Our starting design is a 64-residue minibinder whose three helices sit against a patch of helix, strand and loop on the target, bacterial threonine synthase.

Target sequence: MWRGLIETYRDRLPVTDSTPVVTLHEGNTPLLPAPVLSRRLGCDVHLKIEGANPTGSFKDRGMTMAVSKAVEAGNKAIICASTGNTSASAAAYAARAGITCAVLVPQGKIALGKLAQALVHGATLLQVNGNFDDCLSLASKLSQDFPVALVNSVNPDRLHGQKTAAFEIVEALGTAPTSTACRSATRATSPRTGWATRRTPTPGTPRSGRGCTASRRPVPPRS

Starting design: MSEEELIAEIAYEIIFRAYTGTSPEEDGVLSEEAKEEFKEIIRNSSKEERQEKIEKFAKKYGKK

Folding the sequences together gives this model.
């Protein structure tokens, strides 16, 4: 039975026996041959279907690590400045861990549908009078001064979880097909992720000025 | 509102609830006096001292 990335790859992840494992059984996503693309590109192309993760994206690989390490470090909450897959994944993993997830977004600039999954998982939505750079700057300052873990793309624990997609590809193909051919195969593309273009998520937005005001959103339905 | 005050407001909303275990079914909303005490901790404490003071604050106002 698949038990998620941390239980599967403990020996290759920066965890200990005492690390609380926060998982939604993420990973073990399909690896499918892509014969049309292989013929077009002249190499052996496979697609890693990261849309099969629990919250629907590659972000779950990073979030299991980031939230598990945040809990291990004694953080009481996680925080992110995001309206997309990062906030959806963060909210789900925080809910699984029983900790607060705060999502900072610019006031008046965000379609509520983009936040639906995060809100269903009970995220605390904080609207900031500013832009996304202001949200990220504020989230970063909160994580530096308080027991709150920033889980945007710069979080190094996310990188450790993201590497597990490569572990799965190598295992599915056996030993690397060849050192050179393996690199070609591991450039597999999925229409639903950015993995194939970089094998990592896009970095977070740049920082900008301040002038932020936050407002409270309804309490998540936990009880 | 200054950035420091905004940070204190957000930290209060996120961190105090996490420390106290307050739920929607319980009276966990603090008075304005308690919020000002939290802001004072932010203003008057080093980063290292702040964690201990926040924990003492949470015990004072959040224990059932």

All structures and binding changes here are computed by a model, not measured.

The binder's first helix supplies most of the contact. Its Leu6, Ile7, Ile10, Ala11, Ile14 and Ile15 cover a nonpolar surface formed by the target's Ala102, Leu126, Leu138, Leu142, Phe146 and Pro147. At one end, Glu3 forms a salt bridge with target Lys141; at the other, Ala18 and Tyr19 rest against target Lys76. The second and third helices also reach target Phe146. Each round edits the template, meaning the best design so far.

Is glutamine 51 to methionine an upgrade?

Prediction: No, more of a sidegrade, so the template stays. Gln51, in the third helix, has no stable target contact. Methionine reaches target Pro147, while binder Ile7 loses target Phe146. The gain and loss may offset each other.

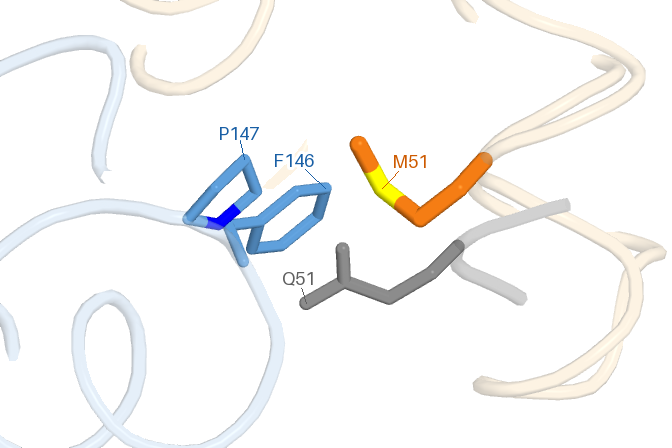
Glutamine 51 to methionine near target Phe146 and Pro147, with the old side chain gray, the new one orange and target residues blue. The close-ups each come from a single predicted structure, whose polar contacts are dashed; only those that persist from model to model count as bonds in the text.

Does lysine 47 to tryptophan leave binding increased, decreased or unchanged?

Prediction: Decreased. Lys47, in the third helix, hydrogen-bonds to the backbone of target Gln144. With tryptophan, the model cannot place the binder reliably. A rigid ring is probably a poor substitute for lysine's flexible reach.

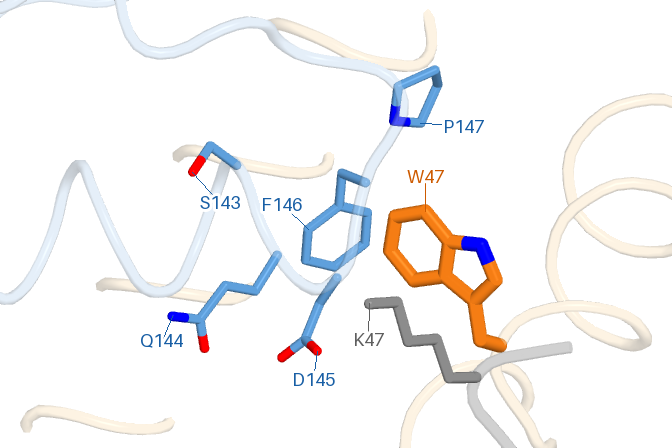
Lysine 47 to tryptophan, overlaid on the earlier pose, beside target Ser143 through Pro147.

Would isoleucine 54 to phenylalanine likely compromise the binder's hold?

Prediction: Unlikely; the hold would probably tighten greatly, and this becomes the template. Ile54, in the third helix, has no lasting contact, whereas phenylalanine lies against target Phe146 and Pro147. Its longer, flat side chain plausibly bridges a gap to these two rings. Meanwhile, binder Gln51 gains a hydrogen bond to the backbone of target Gly74, and binder Ile7 loses target Phe146.

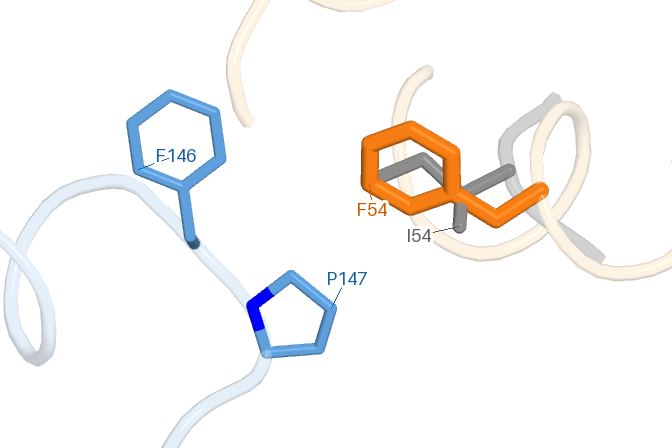
Isoleucine 54 to phenylalanine near target Phe146 and Pro147, with the old binder overlaid on the new pose.

Would dropping isoleucine 15 to glutamate from the panel mean missing a better binder?

Prediction: No, drop it; binding declines sharply. In the template, Ile15 of the first helix touches target Phe146 and Val148. Glutamate leaves no dependable pose, probably because burying a charge among nonpolar groups is costly.

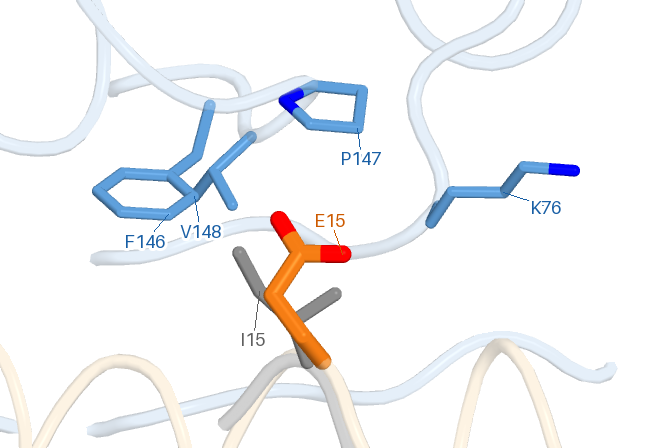
Isoleucine 15 to glutamate near target Lys76, Phe146, Pro147 and Val148.

How does alanine 18 to arginine stack up against the template?

Prediction: Far behind it. Ala18 sits against target Lys76, and with arginine the binder's position becomes uncertain. Crowding is a likely cause, perhaps compounded by two neighboring positive charges.

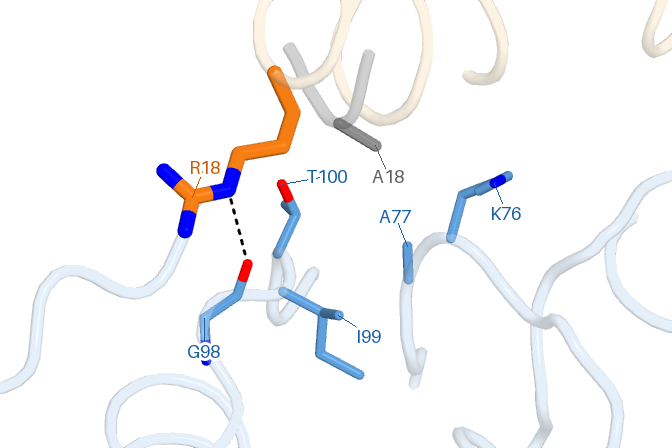
Alanine 18 to arginine near target Lys76, Ala77 and Thr100.

Is phenylalanine 54 to tyrosine an upgrade?

Prediction: No, a downgrade. The ring still meets target Phe146 and Pro147, but binder Gln51 loses its bond to target Gly74, binder Lys47 stops leaning on target Gln144, and binder Ile15 trades target Val148 for Pro147. Accommodating the added hydroxyl may shift the third helix.

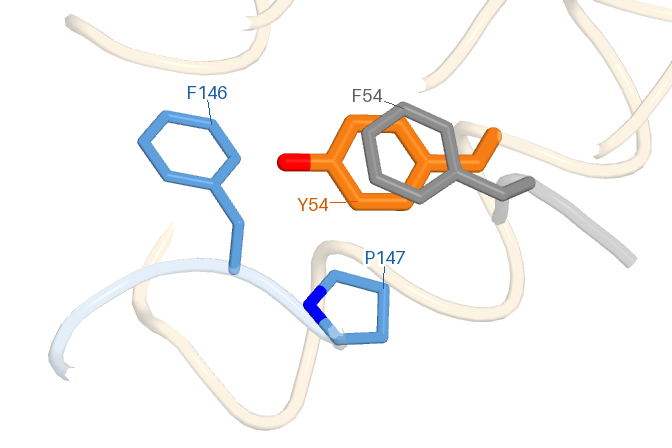
Phenylalanine 54 to tyrosine beside target Phe146 and Pro147.

Does phenylalanine 38 to methionine leave binding increased, decreased or unchanged?

Prediction: Increased, so Met38 joins Phe54 in the template. Neither side chain at this second-helix position steadily touches the target; the contacts change along the first helix. There, Ile10 gains target Leu104, the Ala18 backbone hydrogen-bonds to target Thr100, and Ile15 exchanges target Phe146 and Val148 for Pro147. Flexible methionine may let the binder's helices settle differently.

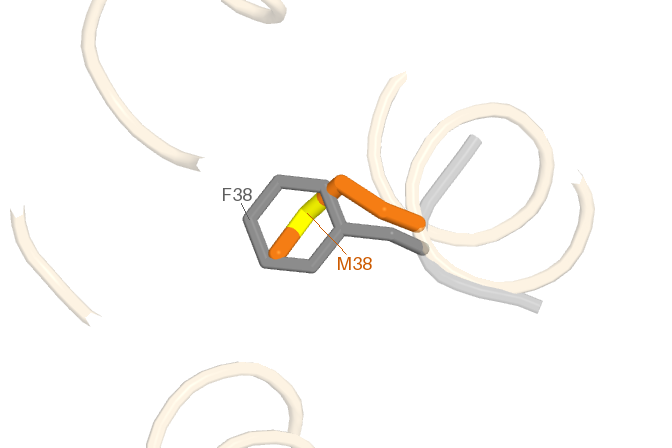
Phenylalanine 38 to methionine, with no target residue near enough to draw.

Would alanine 18 to phenylalanine likely compromise the binder's hold?

Prediction: Yes, severely. Ala18 now has both its contact with target Lys76 and its backbone bond to target Thr100. Phenylalanine yields no trustworthy placement. Since it is uncharged, size looks like the problem it shares with arginine.

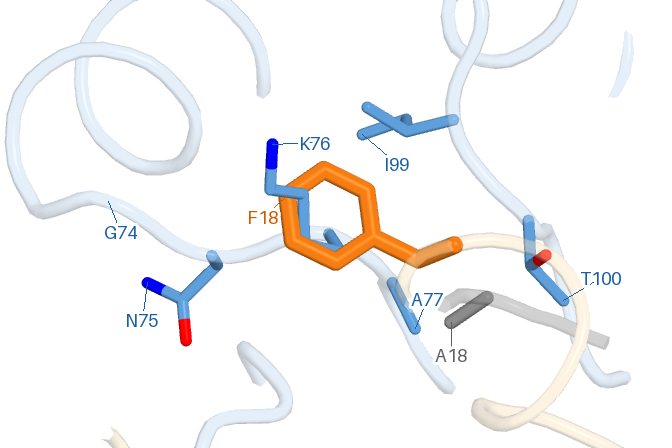
Alanine 18 to phenylalanine, overlaid on the earlier pose, near target Lys76, Ala77 and Thr100.

Would we miss a better binder by passing over alanine 11 to leucine?

Prediction: No; binding falls steeply. Ala11, midway along the first helix, touches target Phe146, and the leucine variant finds no convincing fit. Leucine suits nonpolar surroundings, so lack of room is the likelier explanation.

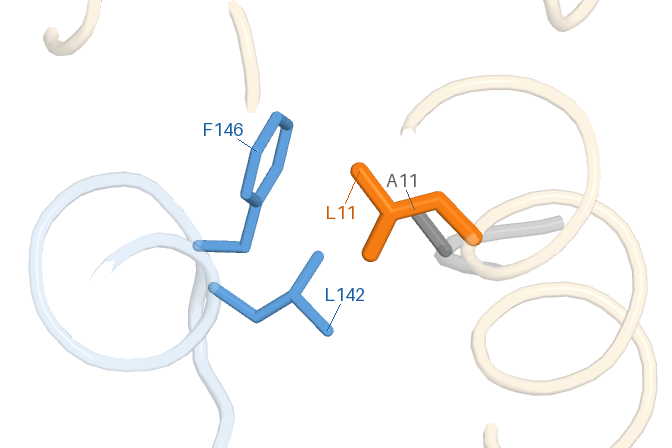
Alanine 11 to leucine near target Leu142 and Phe146.

How does arginine 50 to tyrosine compare with the template?

Prediction: Roughly level, so arginine stays. From the third helix, Arg50 touches target Phe146 and hydrogen-bonds to the backbone of target Asp145. Tyrosine keeps the former and trades the bond for contact with target Pro147. Binder Ile10, Tyr19 and Phe54 lose target Leu104, Pro147 and Phe146, respectively, so the ring seems to redistribute packing without improving it.

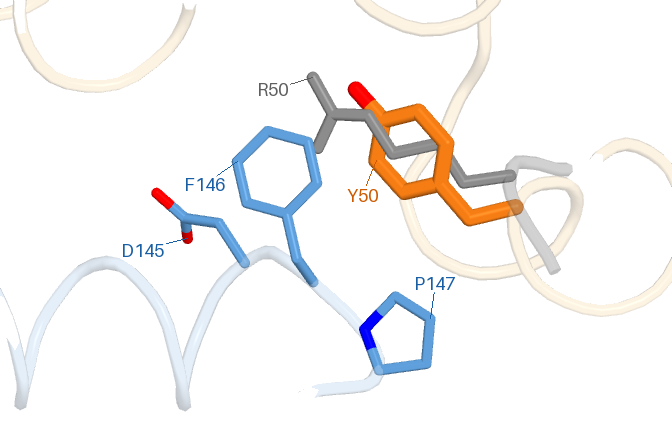
Arginine 50 to tyrosine beside target Asp145, Phe146 and Pro147.

Is phenylalanine 54 to arginine an upgrade?

Prediction: No, a large downgrade. The ring that covers target Phe146 and Pro147 is gone, and no clear binding arrangement emerges. Arginine has length, but its charged tip presumably suits this nonpolar patch poorly.

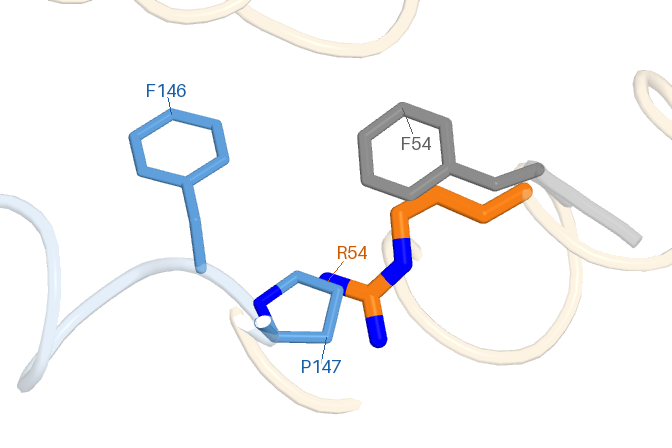
Phenylalanine 54 to arginine, overlaid on the earlier pose, near target Phe146 and Pro147.

Does phenylalanine 54 to tryptophan leave binding increased, decreased or unchanged?

Prediction: Greatly decreased. Tryptophan still touches target Phe146 and Pro147, and binder Ile15 even regains Phe146. The contacts do not explain the decline, though the larger ring may fit with strain.

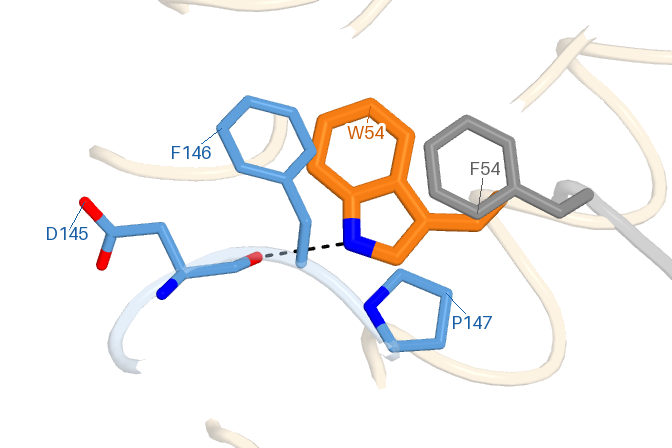
Phenylalanine 54 to tryptophan beside target Asp145, Phe146 and Pro147.

Would alanine 18 to histidine likely compromise the binder's hold?

Prediction: Yes, badly. Where alanine nestles by target Lys76 and Thr100, histidine leaves the pose unresolved. Three chemically different, larger residues fare alike here, which points to limited space.

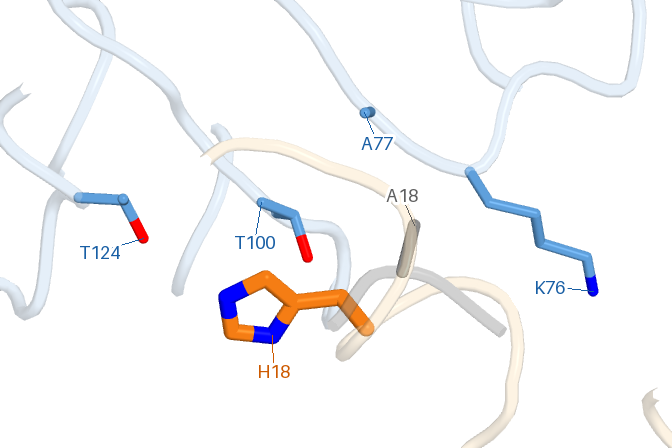
Alanine 18 to histidine, overlaid on the earlier pose, near target Lys76, Ala77, Thr100 and Thr124.

Would leaving out arginine 17 to glutamate cost us a better binder?

Prediction: No; binding declines. Arg17, in the first helix, rests on target Thr124. Glutamate hydrogen-bonds to that threonine and touches target Thr100, and binder Ile15 regains target Phe146. However, the backbone bond from binder Ala18 to Thr100 disappears, which may contribute to the decline.

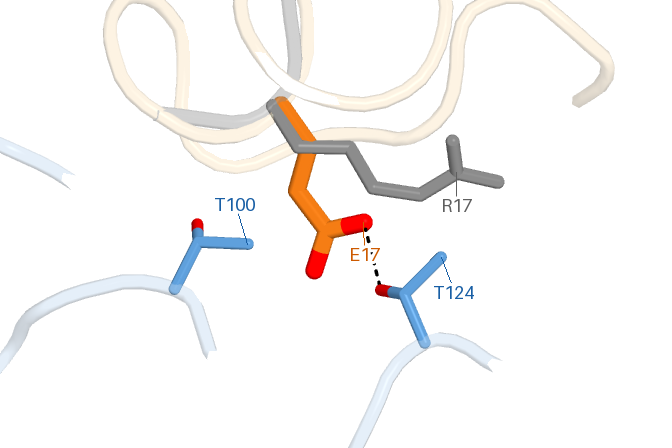
Arginine 17 to glutamate near target Thr100 and Thr124.

How does tyrosine 19 to tryptophan stack up against the template?

Prediction: Behind it. Tyr19, in the first helix, spans target Lys76 and Pro147, while tryptophan keeps only Lys76. The bulkier ring apparently cannot lie against both loops at once.

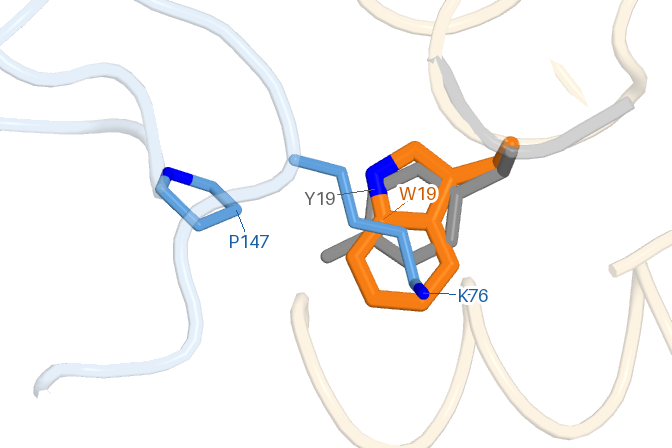
Tyrosine 19 to tryptophan near target Lys76 and Pro147.

Is glutamate 13 to methionine an upgrade?

Prediction: No, a sidegrade, and the template stays. Both side chains reach target Leu126 from the first helix. Binder Arg17 switches from resting on target Thr124 to hydrogen-bonding with it, binder Ile10 loses target Leu104, and binder Ala18 loses its bond to target Thr100. A better nonpolar match for Leu126 may balance those losses.

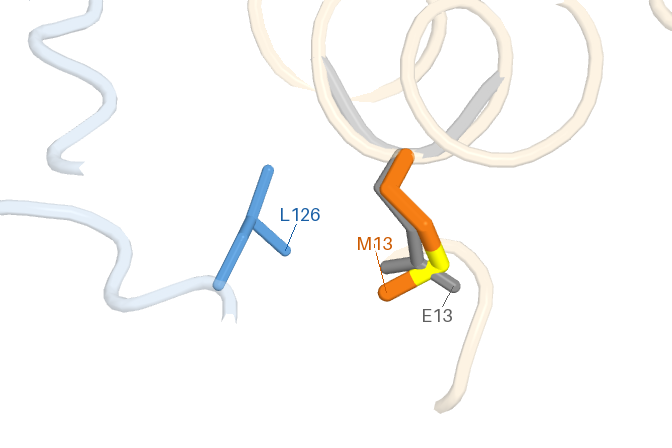
Glutamate 13 to methionine beside target Leu126.

The best design overall carries isoleucine 54 to phenylalanine and phenylalanine 38 to methionine. Its interface is modelled with confidence, and it is predicted to bind far better than the start.

Final design: MSEEELIAEIAYEIIFRAYTGTSPEEDGVLSEEAKEEMKEIIRNSSKEERQEKFEKFAKKYGKK

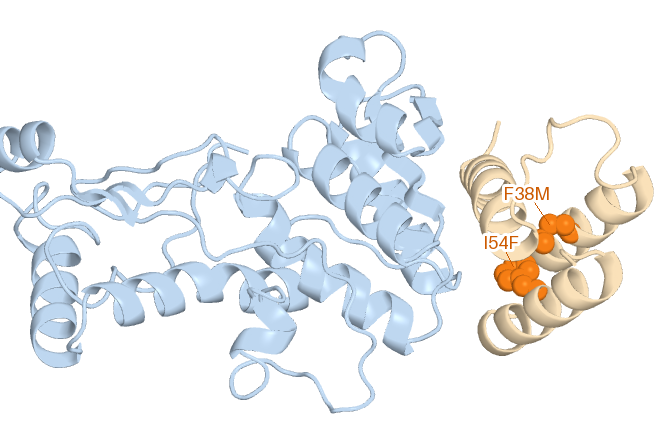
The final complex, with the target pale blue, the binder pale orange, and binder Met38 and Phe54 as orange spheres.

So what does this target want? The predictions favor a nonpolar first-helix face, with Leu6, Ile7, Ile10, Ile14 and Ile15 covering the target's leucines and Pro147, and small alanines at binder positions 11 and 18. Over target Phe146 and Pro147, they favor phenylalanine at binder position 54 above every alternative tried. Behind the interface, Met38 appears to help indirectly.

Around that core, the favored binder keeps Tyr19 across two target loops, Arg17 on target Thr124, Glu3 paired with target Lys141, and hydrogen bonds from Lys47, Arg50 and Gln51 to the target backbone, although positions 50 and 51, like 13, each tolerate the replacement tried. The predictions argue against bulk at 11 or 18, charge at 15 or 54, tyrosine at 54, glutamate at 17, and tryptophan at 19, 47 or 54.